# Reading mutations in a nanobody against a glyoxalase

The target is a glyoxalase from Rhodospirillales, possibly a single domain of the protein. The site spans several strands and their adjoining loops, mixing aromatic, aliphatic and charged side chains.

Target sequence: MRPSQNYKKYGDPKPIKESTVCMEYVRNFHHAAVSVDDVAVGVQWYTDILSASVLYQDETWALLGIGDTRIALVIPGEHPPHLAFEWSGAGEFGPLVTHRDGSASLYVEDPFGNKIELMEPQN

Starting nanobody: QVQLQESGGGLVQPGGSLRLSCAASGLTSGSNLMSWYRQAPGKERELVATTNTDGSWIQYADSVKGRFTISRDNAKNTVSLQMNSLKPEDTAVYYCNLEDYEHHGFDVYWGQGTQVTVSS

Predicted complex (target, then binder):
Amino acid sequence: MRPSQNYKKYGDPKPIKESTVCMEYVRNFHHAAVSVDDVAVGVQWYTDILSASVLYQDETWALLGIGDTRIALVIPGEHPPHLAFEWSGAGEFGPLVTHRDGSASLYVEDPFGNKIELMEPQN
Amino acid sequence: QVQLQESGGGLVQPGGSLRLSCAASGLTSGSNLMSWYRQAPGKERELVATTNTDGSWIQYADSVKGRFTISRDNAKNTVSLQMNSLKPEDTAVYYCNLEDYEHHGFDVYWGQGTQVTVSS
């Protein structure tokens, strides 16, 4: 989870012109991040109630696998709650923030203030 | 930093088998998710298989269930994909992917890819 300090309101993306040659579009959900007050308590609830697998855990966040999807538990103020998607053409929504591993993403807000991370697929 | 190197691709007849391997270097110890993706010409890259560090969470694409098996050797930081009963539709470049989890979030790494061609 890679919080961005640059949030932009959702704009009107231009329609992507289809091509008959080598057009690659990735539109995949990656994870949801929900707020918890205590990571260990949250992890216990999700593992007990929803049979989650713990993929990662520390004092500020955890990543859980539930079925074929991932749920992050985050402490507000350390990491923002959000939905994250892999999204080809994420840069059409605004400037991407390049992370130290070379990947790029940005946060947008829906009209209600919910944070959405758009992660440009690499390669 | 982390680097991923795939190997084991090649040309194989329908019904045959291949074993792909991906070695990770530069890892700090910790929790990670290692995956295989594939991309055929003109198609989107798609997830094939994924596994967490201790194998307690493993997922397969429906198209490969029962034919492909993901496994890892944590002593060597290596993930493998055993591909059996190969079909022409499995022809693609196969990419290794790693999500490395740590205190500030996670980082995502990709290998360079290895070609698998299933053809008579």
């Amino acid at each position: 989870m890679r919080p961005s300090q640059n949030y932009k309101k959702y704009g009107d993306p231009k329609p992507i012109k289809e091509s008959t040659v080598c057009m690659e579009y990735v539109r995949n959900f990656h994870h949801a991040a929900v707020s918890v007050d205590d990571v260990a308590v949250g992890v216990q609830w999700y593992t007990d109630i929803l049979s989650a697998s713990v993929l990662y855990q520390d004092e500020t966040w955890a990543l859980l696998g539930i079925g074929d999807t991932r749920i992050a538990l985050v402490i507000p103020g350390e990491h923002p709650p959000h939905l994250a998607f892999e999204w080809s053409g994420a840069g059409e929504f605004g400037p991407l923030v390049t992370h130290r591993d070379g990947s790029a993403s940005l946060y947008v807000e829906d009209p209600f203030g919910n944070k959405i991370e758009l992660m440009e697929p690499q390669n | 930093q982390v680097q991923l190197q795939e190997s084991g691709g090649g040309l194989v007849q329908p019904g045959g088998s291949l074993r792909l391997s991906c070695a990770a270097s530069g890892l700090t110890s910790g929790s990670n998710l290692m995956s295989w993706y594939r991309q055929a010409p003109g198609k989107e890259r798609e997830l094939v298989a994924t596994t967490n560090t201790d194998g307690s969470w493993i997922q397969y694409a429906d198209s490969v269930k029962g034919r492909f098996t993901i496994s890892r050797d944590n002593a060597k930081n290596t993930v493998s994909l055993q591909m059996n009963s190969l079909k022409p539709e499995d022809t693609a470049v196969y990419y290794c992917n790693l999500e490395d989890y740590e205190h500030h979030g996670f980082d995502v790494y990709w290998g360079q890819g290895t070609q698998v061609t299933v053809s008579s």

Numbering runs sequentially along each chain, without an antibody scheme. All structures and binding outcomes here are computed predictions, not measurements.

At the start, the binder's CDR2 lies against target L55 and G67, while CDR3 reaches target H30, Y56, W61, D101 and M119. Each round mutates the best binder so far, called the parent sequence, which is replaced only when a variant is predicted to improve on it.

## Round 1: G105L+F106M

Q: Is the G105L+F106M variant predicted to bind less well than the parent sequence?

A: Yes, less well. In CDR3, G105 grazes target W61, while F106 rests against target H30, H31, W61 and M119. The variant has no reliable placement, so neither mutation can be singled out.

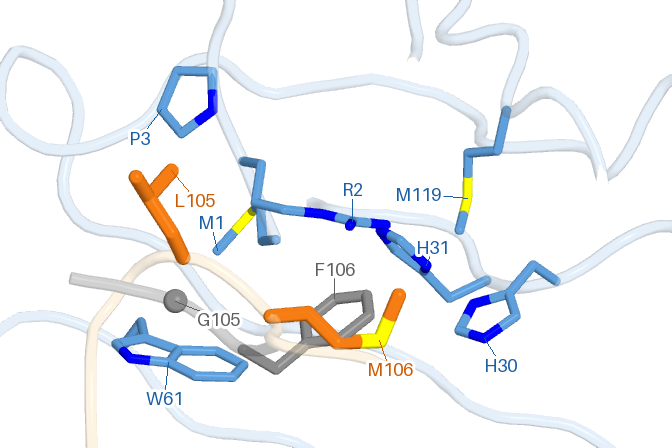
G105L+F106M overlaid on the parent's pose near target H30, H31, W61 and M119, with old side chains gray, new ones orange and target residues blue. Here and below, any dashes link polar atoms that lie close in one sampled model; only those that persist from model to model count as bonds in the text.

## Round 2: H103R+H104N

Q: Does H103R+H104N improve predicted binding?

A: Yes, it goes up, and both mutations carry forward. Binder R103 trades histidine's hydrogen bond to target D58 for a salt bridge to target E59. Its backbone still bonds to target Y56 and W61 and adds H79. Binder position 104 only skims target H79 either way. The charge pairing may help, but the mutations are not separated.

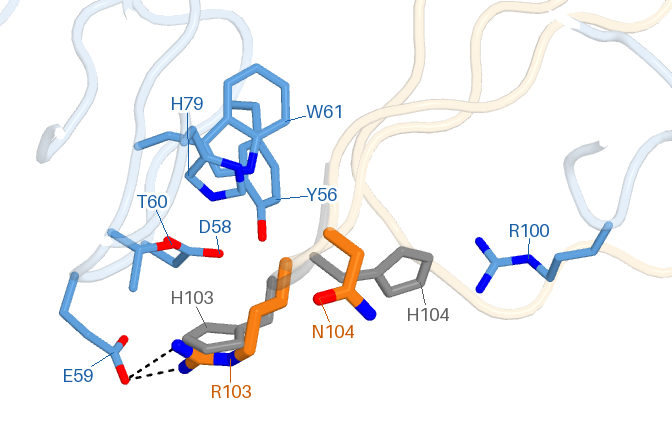
H103R+H104N with target Y56, D58, E59, W61 and H79.

## Round 3: G105W+Y109S

Q: What is the expected outcome of G105W+Y109S?

A: Probably weaker binding. Binder W105 spreads across target H31, W61, V74, H79 and H82, but R103 loses its backbone bonds to target W61 and H79. Binder S109 also gives up tyrosine's contact with target D101. The added bulk may be displacing the loop's hydrogen bonds.

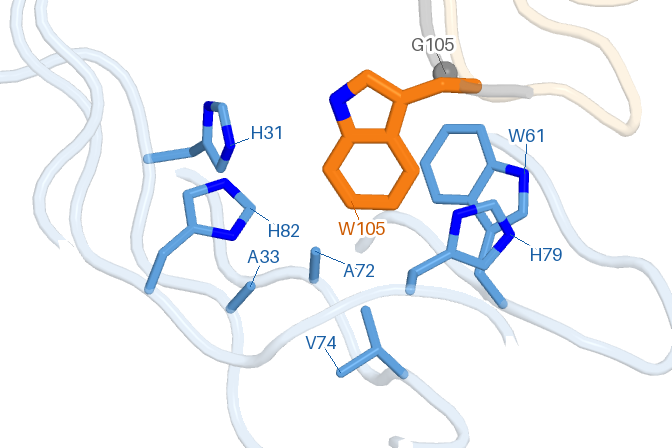
G105W with target H31, W61, V74, H79 and H82.

## Round 4: Y101I+F106H

Q: True or false: Y101I+F106H is predicted to bind less tightly than the parent sequence.

A: True, far less tightly. Binder Y101 covers target L55, Y56, W61 and L63, and F106 meets target H30, H31 and M119. Changing both plausibly disrupts much of CDR3's nonpolar packing, though the modeled pose is too uncertain to show how.

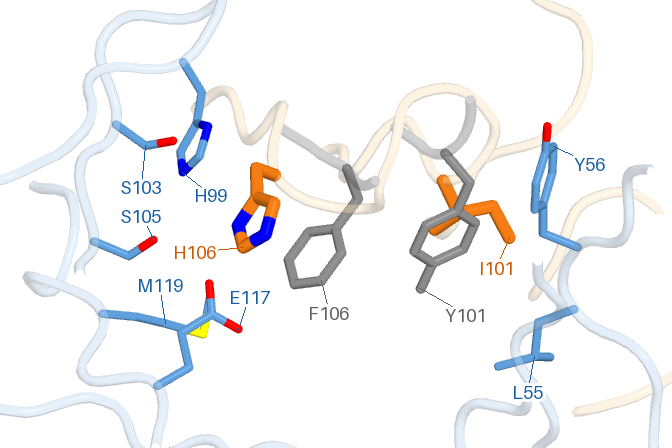
Y101I+F106H with target L55, Y56 and M119.

## Round 5: S56T+V108T

Q: Does S56T+V108T hurt or help predicted binding?

A: Neither, so the parent sequence stays. Binder position 56 in CDR2 keeps its backbone hydrogen bond to target S53, and position 108 in CDR3 keeps its own to target D101. Such bonds can survive modest side-chain changes, which may explain the tolerance.

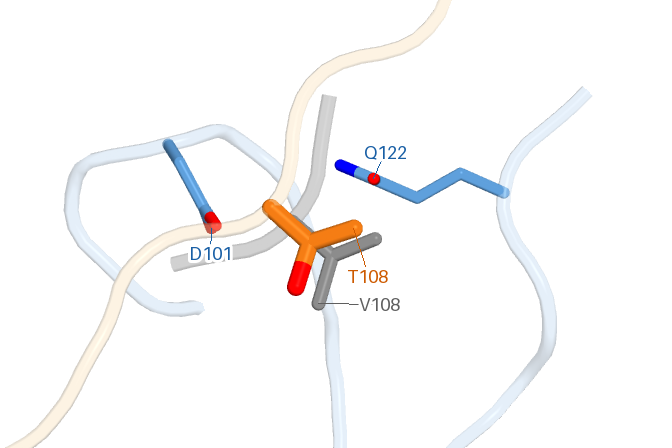
V108T with target D101 and Q122.

## Round 6: E102F+D107H

Q: Is the E102F+D107H variant predicted to bind less well than the parent sequence?

A: Yes, less well. Both original CDR3 acids form salt bridges with target R100, and these disappear. Binder H107 hydrogen-bonds to target D101 where aspartate faced a like charge, but the pose moves, and binder V108 and Y109 lose hold of that residue. Either mutation could be responsible.

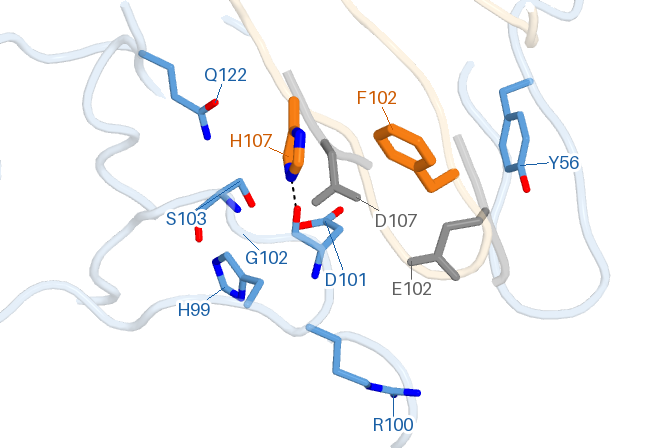
E102F+D107H with target Y56, R100 and D101.

## Round 7: Q59Y+R103Y

Q: Does Q59Y+R103Y improve predicted binding?

A: No, it falls sharply. Binder Q59 in CDR2 hydrogen-bonds to the backbone of target G67, and R103 pairs with target E59. Tyrosine may suit one or both polar spots poorly, but no trustworthy pose emerges to tell us.

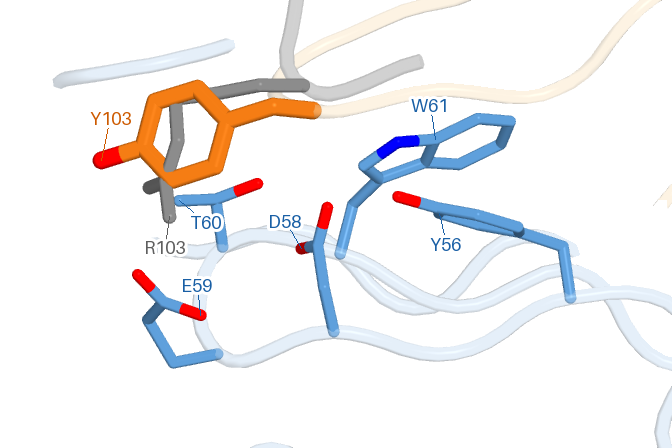
R103Y with target Y56, D58, E59, T60 and W61.

## Round 8: R103H+F106I

Q: What is the expected outcome of R103H+F106I?

A: Probably improved binding, and this becomes the parent sequence. Binder H103 gives up the salt bridge to target E59 and regains its hydrogen bond to target D58. Binder I106 leaves target H30 and H31 to settle against W61 and M119, nonpolar partners that plausibly suit its branched side chain. The salt bridge appears dispensable.

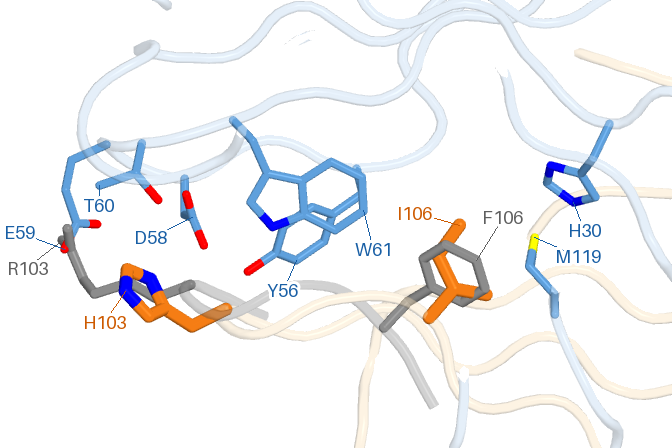
R103H+F106I with target H30, D58, E59, W61 and M119.

## Round 9: I106Y

Q: True or false: I106Y is predicted to bind less tightly than the parent sequence.

A: True, by a wide margin, and the variant finds no dependable pose. A long ring tipped with a hydroxyl probably fits badly where isoleucine nestles against target W61 and M119.

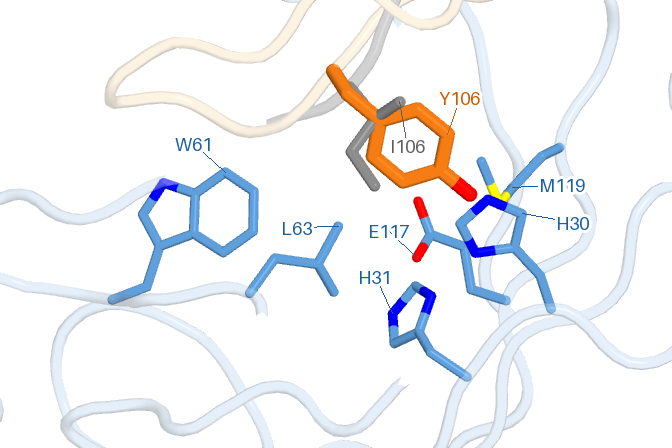
I106Y overlaid on the parent's pose near target H30, H31, W61 and M119.

## Round 10: L33D+Y109D

Q: Does L33D+Y109D hurt or help predicted binding?

A: It hurts badly, leaving the pose unresolved. Binder L33 in CDR1 only brushes target R70, and Y109 lightly meets target D101, Q122 and N123. These faint contacts do not explain the drop, though placing an acid near target D101 could contribute.

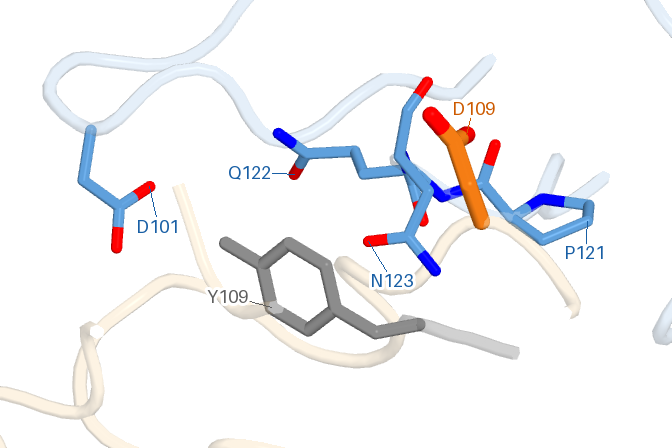
Y109D overlaid on the parent's pose near target D101, Q122 and N123.

## Round 11: G105R+Y109N

Q: Is the G105R+Y109N variant predicted to bind less well than the parent sequence?

A: Yes, much less well. Binder R105 reaches target H99, while N109 just grazes target Q122. Some contacts form elsewhere, but binder E102 and H103 lose their backbone bonds to target W61, and binder S56 loses its bond to target S53. As in round 3, a large residue at 105 accompanies a loosened hold on target W61, though 109 changes both times.

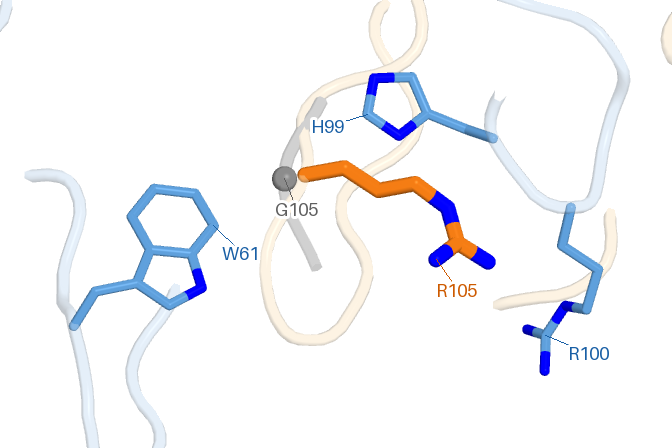
G105R with target W61, H99 and R100.

## Round 12: Y101T

Q: Does Y101T improve predicted binding?

A: No, it drops steeply, with no credible pose. Binder Y101 lies across target L55, Y56 and L63, a patch that threonine is probably too short and polar to cover. Together with the isoleucine in round 4, this suggests the broad ring matters.

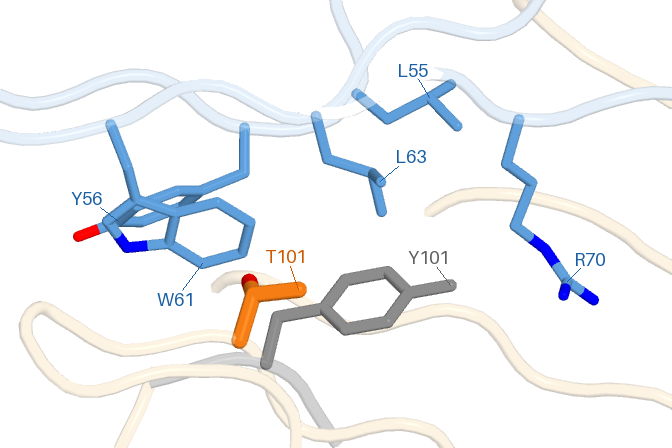
Y101T with target L55, Y56, W61 and L63.

## Round 13: G105N

Q: What is the expected outcome of G105N?

A: Probably diminished binding, even though asparagine adds packing and a hydrogen bond to target H99. The contacts alone do not account for this. Every replacement of binder G105 has been in a weaker predicted variant, and this one stands alone, so the loop may need glycine's small size or backbone freedom.

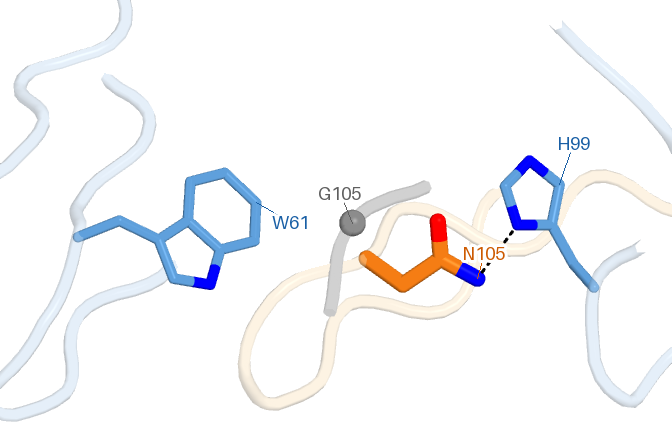
G105N with target W61 and H99.

## Round 14: E102N

Q: True or false: E102N is predicted to bind less tightly than the parent sequence.

A: False; predicted binding is far tighter, and the mutation carries forward. Binder E102 pairs with target R100 but also sits near the negative target D101. Asparagine sheds both interactions and keeps the backbone bond to target W61. Elsewhere, binder D107 no longer crowds target D101, framework Y37 gains a hydrogen bond to target E86, and binder E99 loses its salt bridge to target R70.

Relief of repulsion may outweigh the lost bridges. Round 6 also removes this charge without benefit, so the replacement or its accompanying mutation seems to matter too.

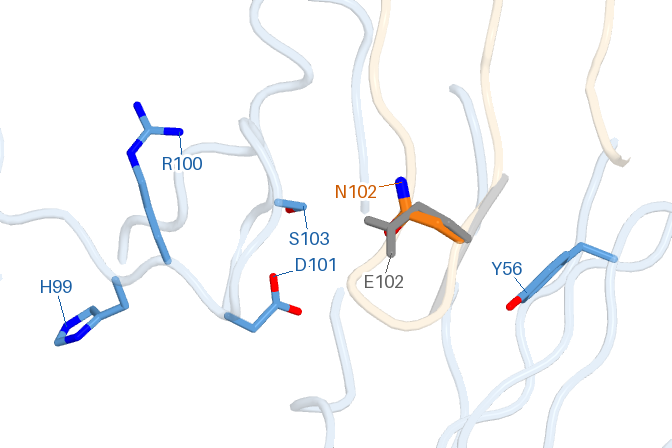
E102N with target Y56, R100 and D101.

## Round 15: D107Y

Q: Does D107Y hurt or help predicted binding?

A: Neither, and the parent sequence keeps D107. Tyrosine retains contact with target Q122, adds target A104 and hydrogen-bonds to the backbone of target G102. The extra contacts bring no clear gain, suggesting that this position has some latitude.

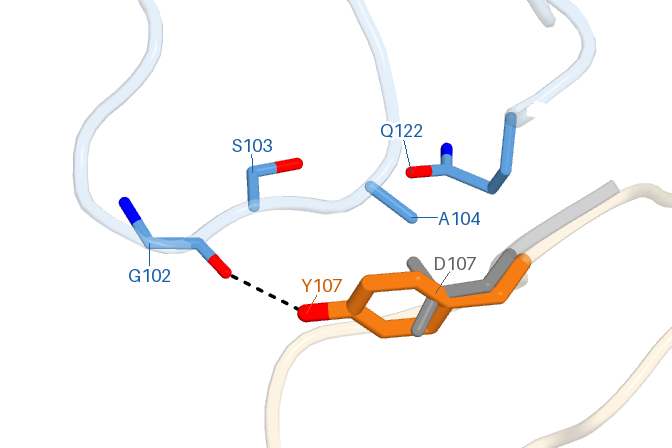
D107Y with target G102, A104 and Q122.

## Round 16: I106F

Q: Is the I106F variant predicted to bind less well than the parent sequence?

A: Yes, far less well. Phenylalanine keeps target M119 but exchanges target W61 for H30, and the pose changes. Binder Y37 loses its bond to target E86, and binder D107 returns to the like charge of target D101. This isolated reversal supports isoleucine's part in round 8, although the surrounding sequence now differs.

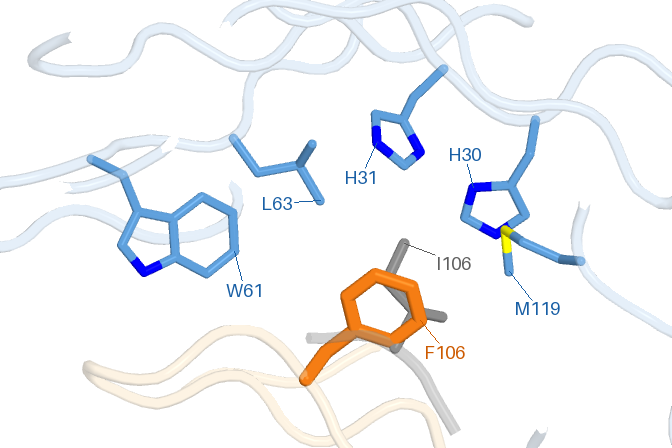
I106F with target H30, H31, W61 and M119.

## Round 17: S56W+N102S

Q: Does S56W+N102S improve predicted binding?

A: No, it becomes much worse, and the variant cannot be placed reliably. In the parent sequence, binder S56 and N102 use their backbones to bond to target S53 and W61, respectively. Tryptophan might crowd CDR2, or serine might alter CDR3's shape; the pair leaves this open.

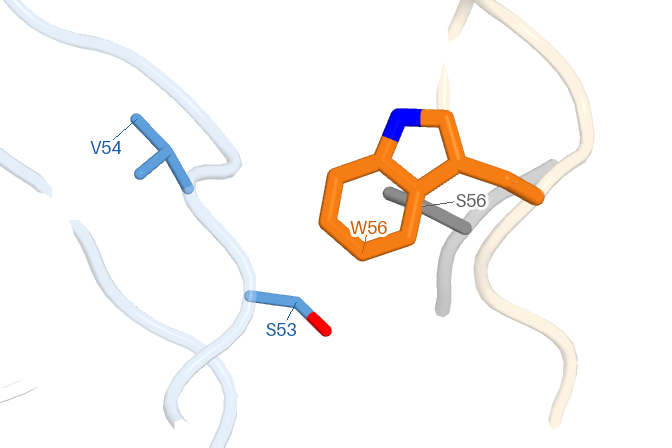
S56W overlaid on the parent's pose near target S53 and V54.

## What this target favors

The best design comes from round 14 and carries E102N+H104N+F106I. It is predicted to bind far better than the start, with a confidently modeled interface.

Final sequence: QVQLQESGGGLVQPGGSLRLSCAASGLTSGSNLMSWYRQAPGKERELVATTNTDGSWIQYADSVKGRFTISRDNAKNTVSLQMNSLKPEDTAVYYCNLEDYNHNGIDVYWGQGTQVTVSS

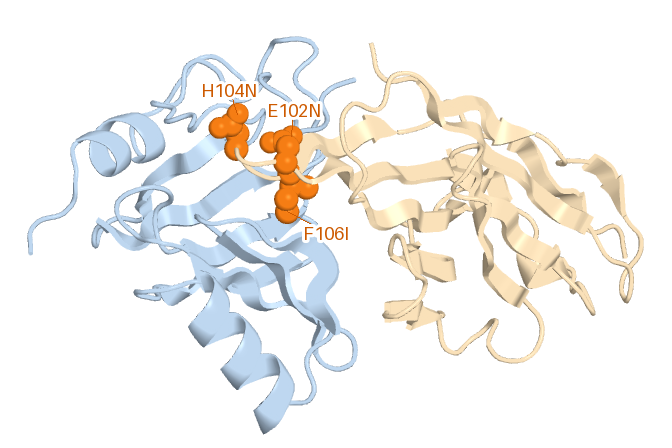
The final complex, with the target pale blue, the binder pale orange and side chains that differ from the start as orange spheres.

The predictions favor an interface centered on CDR3. Binder position 101 wants tyrosine's broad ring over target L55, Y56 and L63, and 106 wants compact, nonpolar isoleucine against target W61 and M119. Between them, neutral N102 and polar H103 hold target W61 through their backbones, H103 also bonds to target D58, and 105 is best left as glycine. Binder N104 is retained but never tested alone.

Around this core, binder W57 and Q59 grip the target's G67 loop, Y37 bonds to target E86, and binder residues 107 to 110 follow the target's C-terminal tail. Tyrosine at 107 and threonines at 56 and 108 appear tolerated.

The predictions argue against shrinking 101, putting a side chain at 105, using an aromatic ring at 106, or bringing acids close to target D101. Added contacts are a poor guide here, especially when they cost the loop its backbone bonds to target W61.